Side-chain substitutions in a minibinder against an Afipia Rap1a domain protein

A tryptophan on one of the target's helices marked the binding site, amid aliphatic side chains and a number of lysines and arginines. The target was a Rap1a immunity protein domain-containing protein from Afipia sp. Root123D2, possibly a single domain of it, and the binder was a helical protein of 68 residues. Every structure and binding outcome described here came from computation, not experiment.

Target sequence: MPFIHREMVMNFKTTLSAALFVVFTTPAFAGFFDGNELHKKCSPDFREFALGYMAGITDKSIIDHSAFYAAWQATVDTNATTEARNKLQRNMSRASLAMGKFCMPDSVRLSQVLDVFCKYVSNNPESRHLNGAELFSKAMRAAWPCPVIE

Starting binder sequence: GAKETLNKYADDIPDPDMRAEVKQLIADLLEQAKDDPKLFEILTNIAIFVVARQSGHPVEEIAAAVAS

Backbone model:
């Protein structure tokens, strides 16, 4: 059986360039859990794990949406016309939705977040191969869509 | 140009409805900024982040390609 791994190491200059290219052009890390694994965690035996996972990913998602909005706020030109500012705000809203923003009410509790997620993964078996963060974003957006800014 | 490069990366967005929306968003952002170089830079960067998020390509890769 050929030792392909050794040949890659022996071509250090080429391997270093290829490694930089691979890191630069490869897909992002997919995460630790996909929908198949998380679907299993929706059973009662894994409830504490599932609640912890939901708390972490919900908290991170909310902070990321706030940071994205704050970055937008920092770029607003107060000297632009009202029409131009309104158009920018509409496009900012569209960009936020494309970044995965959802509009969960303040009264939603963690157990409800888990129930919404587990229902989504159960009802969408064709998507279980996707990473947990992508499935979470889809589930939250489906349950709690954001208003469209006109 | 920037629009063509961003569209090339947006072609890798798996969901066809999101792919179409992101391509339209790119067009609308760059049109809004066409006569304002400062705004053009800002909105191009926003488009890069959106395309990276949806396509899975690294932000730095898309940014380098747009800059070239």
């Amino acid at each position: 059986m050929p030792f392909i791994h050794r040949e890659m190491v022996m071509n250090f200059k080429t391997t270093l360039s290829a490694a930089l290219f691979v890191v630069f052009t490869t897909p992002a890390f997919a995460g630790f859990f996909d929908g198949n694994e998380l679907h299993k965690k929706c059973s009662p035996d894994f409830r504490e794990f599932a609640l912890g996972y939901m708390a972490g990913i919900t908290d991170k998602s909310i902070i990321d949406h706030s940071a994205f909005y704050a970055a937008w706020q920092a770029t607003v030109d107060t000297n632009a016309t009202t029409e131009a500012r309104n158009k920018l705000q509409r496009n900012m809203s569209r960009a936020s939705l494309a970044m995965g923003k959802f509009c969960m009410p303040d009264s939603v509790r963690l157990s409800q977040v888990l129930d919404v997620f587990c229902k989504y993964v159960s009802n969408n078996p064709e998507s279980r191969h996707l990473n947990g963060a992508e499935l979470f974003s889809k589930a939250m957006r489906a349950a709690w869509p954001c208003p469209v800014i006109e | 140009g920037a629009k063509e490069t961003l569209n090339k990366y947006a072609d890798d967005i798996p969901d066809p409805d999101m792919r179409a929306e992101v391509k339209q968003l790119i067009a609308d952002l760059l049109e809004q900024a066409k006569d304002d170089p400062k705004l053009f830079e800002i909105l191009t960067n926003i488009a890069i982040f959106v395309v990276a998020r949806q396509s899975g390509h690294p932000v730095e890769e898309i940014a380098a390609a747009v800059a070239s």

In the starting model, binder helix 3 laid I46 against target F68 and W72, and V50 against target A95 and M99. Helix 2 ran along target residues 84 to 98, with binder E21 and D28 forming salt bridges to target R94. Each trial modified the baseline, meaning the best design up to that point, and was compared with it. All substitutions were in the binder.

Trial 1. With M18A+Q32R+V50A, the predicted affinity of the binder for the target fell sharply. Binder M18 had rested on target A98, V50 on target A95 and M99, and Q32 had hydrogen-bonded to target N91 and the A84 backbone. The variant could not be placed reliably on the target. The alanines removed nonpolar surface and the arginine brought positive charge near target K87, but their effects could not be separated. The starting design remained the baseline.

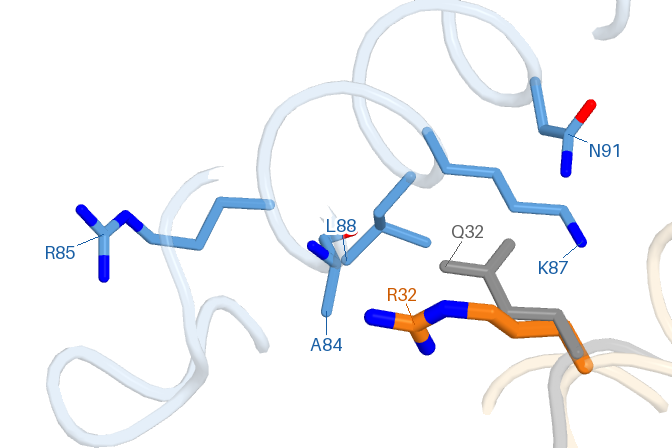
Q32R overlaid on the earlier design's pose near target A84, K87, L88 and N91, with the old side chain in gray, the new one in orange and target residues in blue. Dashes in these pictures mark polar contacts in a single prediction; the text follows the consensus of the predictions, so the two can differ.

Trial 2. Under I46M, predicted affinity went up. In helix 3, isoleucine had packed against target F68 and W72; methionine kept W72 and reached N91, M92 and A95, probably because its longer, unbranched chain fitted between the target helices. The binder shifted, bringing P14 to target E134 and D15 to target L130 and K138, while E21 exchanged target R94 for R141. I46M was carried forward.

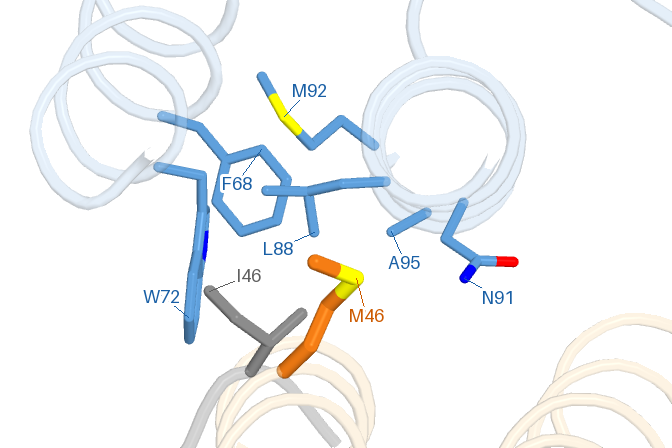
I46M among target F68, W72, L88, N91, M92 and A95.

Trial 3. E21W+R53K+Q54T appeared strongly detrimental to predicted binding. Binder E21 and R53 had formed salt bridges with target R141 and D64, respectively, and Q54 had hydrogen-bonded to the target backbone at A98 and M99. No dependable pose emerged. Tryptophan could not replace the charge at position 21, and threonine may have been too short at 54, but no single substitution could be blamed. The baseline was kept.

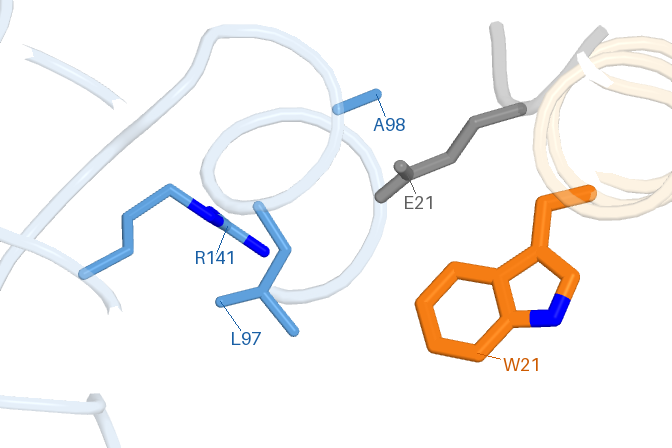
E21W beside target L97, A98 and R141.

Trial 4. The binder with D15M was predicted to underperform the baseline by a wide margin. The aspartate, in the loop before helix 2, had lain against target L130 and paired with K138, whereas methionine only grazed K138. The binder moved, and the salt bridges from D17 to target K138 and from E21 to target R141 also disappeared. The loop's negative charge probably helped anchor this end of the interface. D15 was retained.

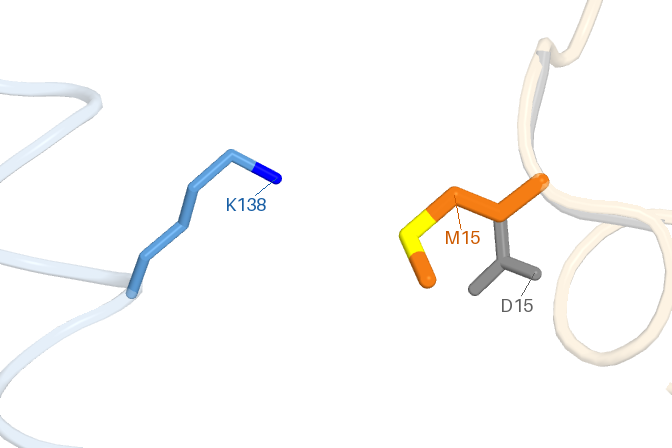
D15M near target K138, with the old binder overlaid on the new pose.

Trial 5. With E21V, modelled affinity fell steeply. The helix 2 glutamate had paired with target R141, while the short, uncharged valine made no consistent contact. The pose changed, and binder P14 and D15 left target E134, L130 and K138. New packing by binder L25, L29 and M46 evidently did not compensate, and the substitution was discarded.

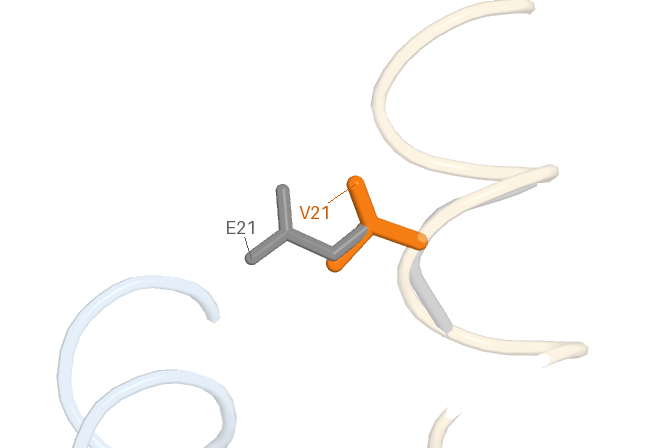
E21V, with the old binder overlaid on the new pose and no target residue near enough to be drawn.

Trial 6. Under L25R, expected affinity went down markedly. The leucine, midway along helix 2, had packed against target R94 and A95, and the variant yielded no trustworthy pose. A long cationic side chain was presumably ill suited to a close nonpolar contact beside a target arginine. L25 was retained.

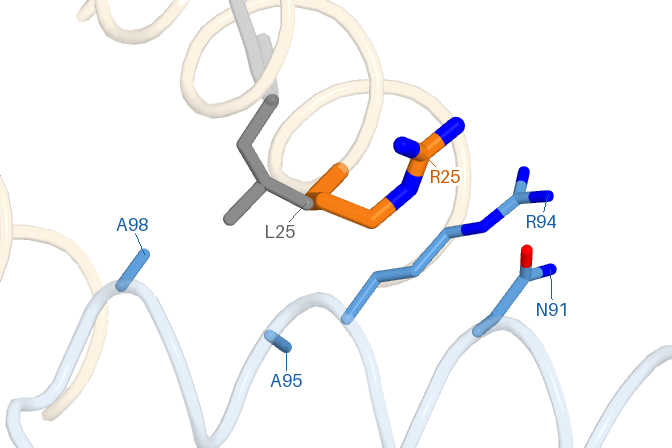
L25R facing target N91, R94, A95 and A98.

Trial 7. E21H appeared highly detrimental to modelled binding. Histidine gave up the salt bridge to target R141 and instead lay against target R94, hydrogen-bonding to its backbone. As with valine, the binder shifted and its P14 and D15 contacts were lost. Together, these variants suggested that position 21 needed a negative charge to hold the pose. The baseline was unchanged.

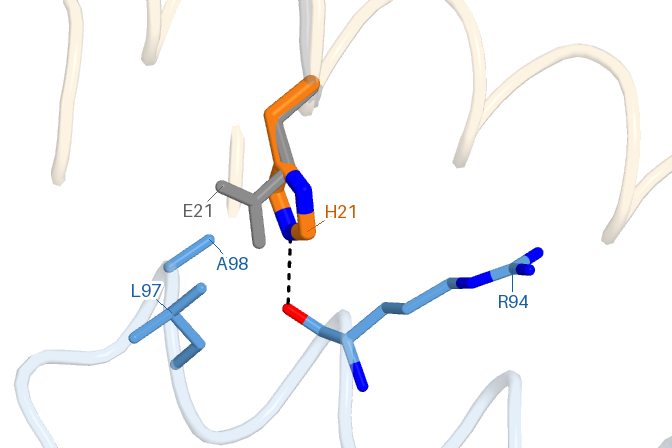
E21H near target R94, L97 and A98, with the old binder overlaid on the new pose.

Trial 8. The binder with R53K was predicted to outbind the baseline. In helix 3, arginine had packed on target M99 and formed a salt bridge with target D64; lysine kept only the packing. The contacts therefore did not explain the gain. The result did suggest that the loss in trial 3 had come from the accompanying substitutions. R53K was carried forward.

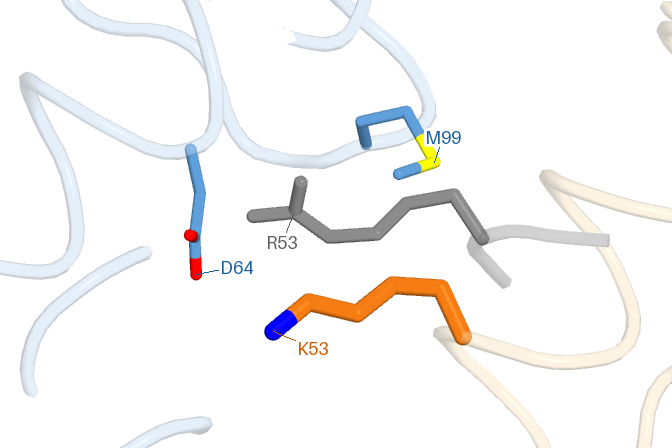
R53K beside target D64 and M99.

Trial 9. With L39D, predicted affinity stayed about where it was. The helix 3 leucine had made no lasting contact, whereas aspartate formed a salt bridge with target K87 in a shifted pose. An ion pair at the edge of an interface may gain little over leaving both charges in water, which could account for the result. L39D was not adopted.

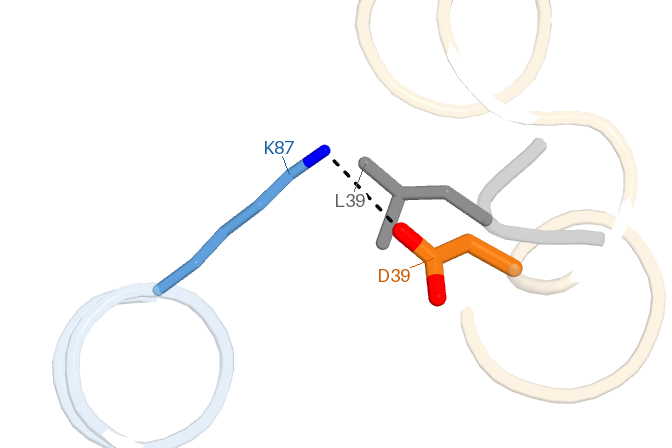
L39D next to target K87.

Trial 10. Under F49E, computed affinity went down sharply. The helix 3 phenylalanine had packed against target W72, but glutamate only brushed target F68 and M99. The binder moved, and P14 and D15 again lost their hold around target L130, E134 and K138. In this setting, an aromatic contact seemed to have been traded for a charge without a partner. The baseline was kept.

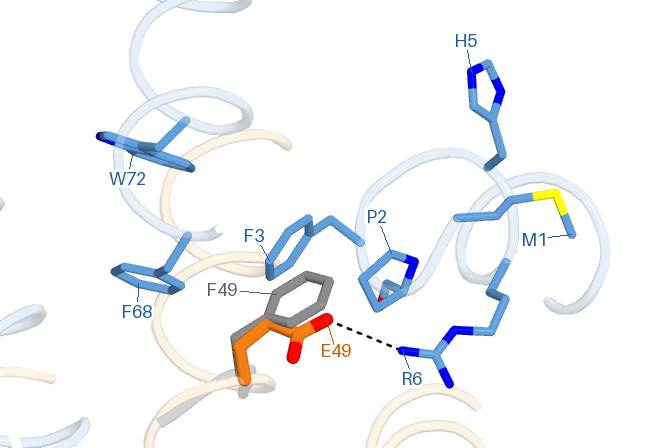
F49E near target F68, W72 and N-terminal residues including F3, H5 and R6.

Trial 11. M18R appeared inconsequential for predicted binding. Methionine, early in helix 2, had packed on target A98. Arginine formed a salt bridge with target E134 and hydrogen bonds to S137 and the L97 backbone, but also approached the like charge of target R141. Binder D28 meanwhile lost its salt bridge to target R94, so gains and losses may have cancelled. The baseline did not change.

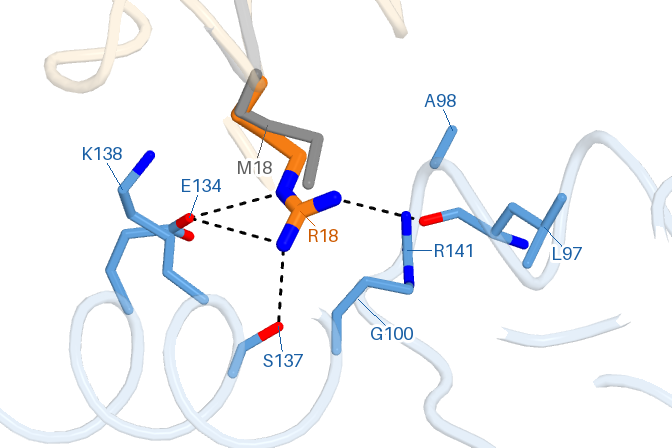
M18R among target L97, A98, E134, S137 and R141.

Trial 12. The binder with M18R+Q32E+F49E was predicted to outbind the baseline. Binder R18 repeated its polar contacts from trial 11. E32, in helix 2, kept the glutamine's hydrogen bond to target N91 and added packing on K87 and salt bridges with R90 and R94. E49, in place of the aromatic contact, now hydrogen-bonded to target W72 and packed on F68. Alone, M18R had been neutral and F49E strongly unfavorable in the predictions. E32 may have steadied a pose in which E49 found a partner, but Q32E was never tested alone, so the gain belonged to the combination. All three were carried forward.

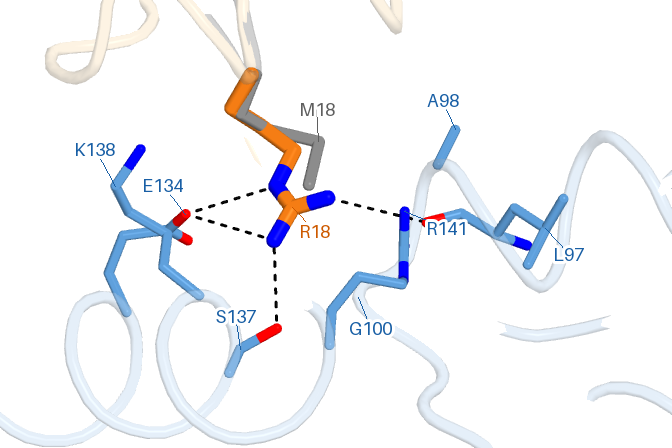
M18R, as part of the combined variant, near target L97, E134, S137, K138 and R141.

Trial 13. With D28A, predicted affinity fell substantially. In this baseline the helix 2 aspartate made only glancing contact with target R94, as did the alanine. The contacts did not account for the loss, although longer-range attraction to the target's basic residues may have mattered. D28 was retained.

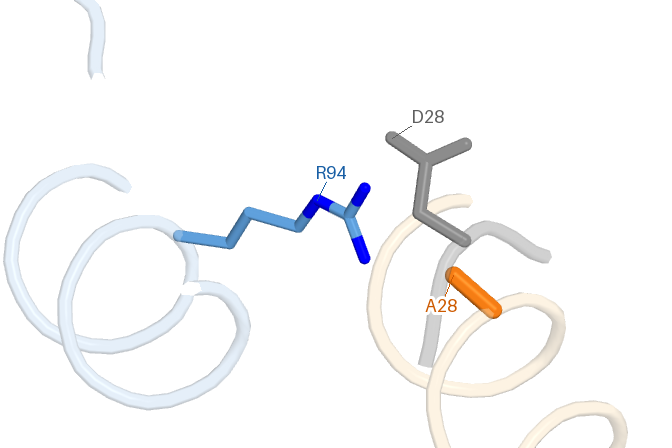
D28A beside target R94.

Trial 14. Under D15R+M46V+E61G, modelled affinity went down steeply. Binder R15 lost the aspartate's contacts with target L130 and K138. V46 packed on target F68 and M92 but lacked the methionine's contacts with W72 and A95. Position 61 stayed clear of the target. The pose shifted, separating binder D17 from target K138 and R18 from target E134. Charge reversal at 15 and shortening at 46 were both plausible causes, though neither was isolated. The variant was discarded.

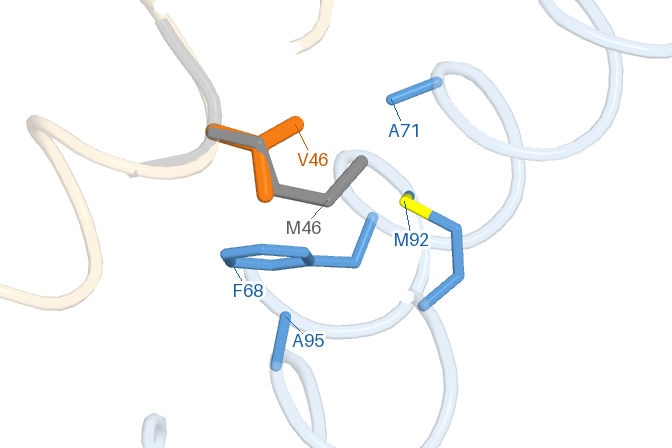
M46V near target F68, A71, M92 and A95, with the old binder overlaid on the new pose.

Trial 15. E49D appeared to have little consequence for predicted binding. The shorter aspartate preserved the hydrogen bond to target W72 and packed on that residue instead of F68, with small changes in packing elsewhere. In this background, either carboxylate seemed able to accept a hydrogen bond from the indole. E49 was kept.

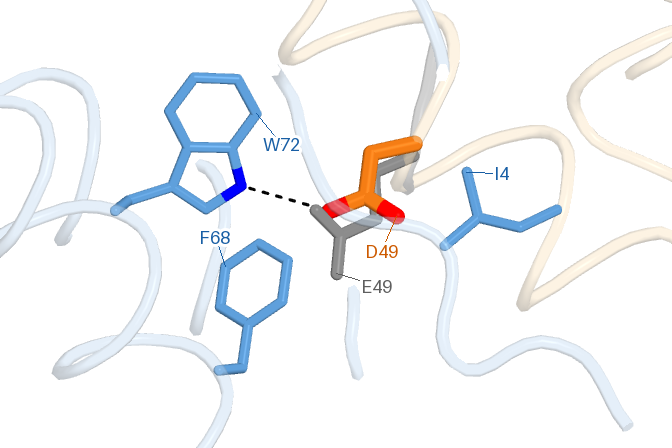
E49D near target I4, F68 and W72.

Trial 16. The binder with V50L was predicted to fall far short of the baseline. The helix 3 valine had been enclosed by target F68, A95, A98 and M99, and with leucine no reliable pose was obtained. The larger side chain probably overfilled this space and held the helices apart. V50 was retained.

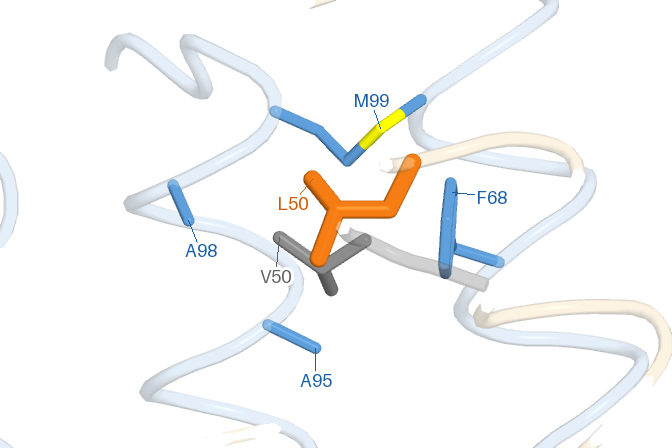
V50L among target F68, A95, A98 and M99.

Trial 17. With I42V, expected affinity remained essentially where it was. Both side chains packed from helix 3 against target W72, suggesting that the extra carbon of isoleucine contributed little. I42 was kept.

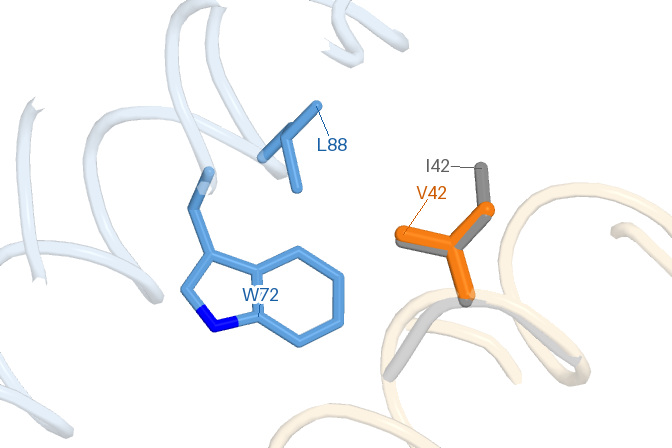
I42V beside target W72 and L88.

Trial 18. Under E61L, predicted affinity held steady. Neither glutamate nor leucine at this helix 4 position made a persistent contact with the target, consistent with a site outside the interface. The baseline was unchanged.

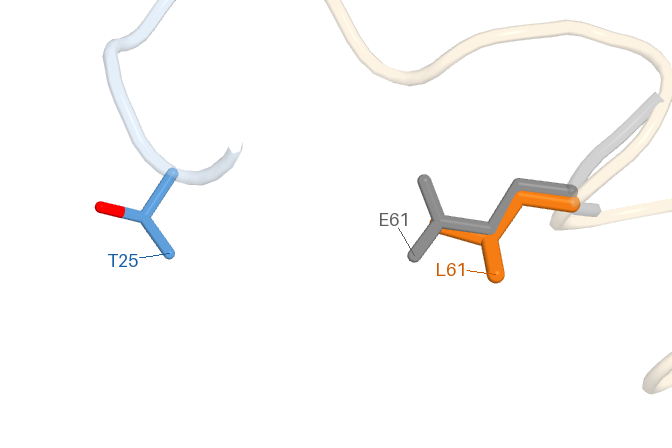
E61L with target T25.

The best design overall was that of trial 12, carrying M18R+Q32E+I46M+F49E+R53K. Its interface was modelled with confidence, and it was predicted to bind far better than the starting design.

Final binder sequence: GAKETLNKYADDIPDPDRRAEVKQLIADLLEEAKDDPKLFEILTNMAIEVVAKQSGHPVEEIAAAVAS

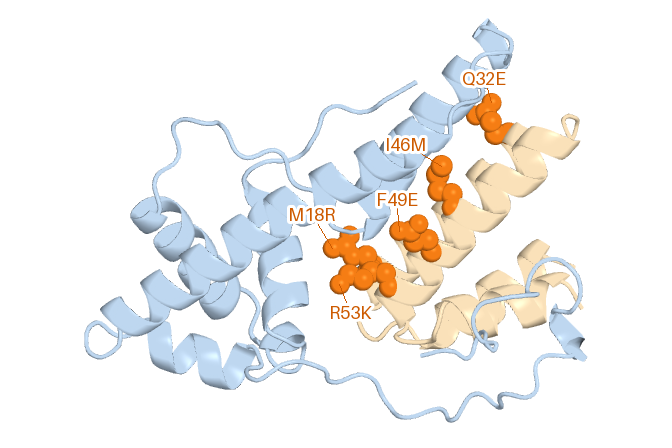
The final complex, with the target in pale blue, the binder in pale orange and the side chains that differ from the start as orange spheres.

The predictions favored a closely fitted nonpolar core against target F68, W72, M92, A95, A98 and M99. On the binder, this meant a long, flexible methionine at 46, a compact valine at 50, leucine at 25, and isoleucine or valine at 42. Lysine was preferred to arginine at 53, beside target M99, and Q54 hydrogen-bonded to the adjacent target backbone.

Around that core, the predictions favored acidic binder residues facing the target's basic ones: D15 and D17 at K138, E21 at R141, D28 near R94, and E32 at R90 and R94. R18 and E49 were favorable only as a set with E32, and in that setting aspartate also served at 49. The changes to avoid, according to the models, were removing the negative charge at 15, 21 or 28, placing arginine at 25, enlarging the side chain at 50, and introducing glutamate at 49 by itself. An added salt bridge at 39 and a nonpolar residue at 61 brought no predicted benefit.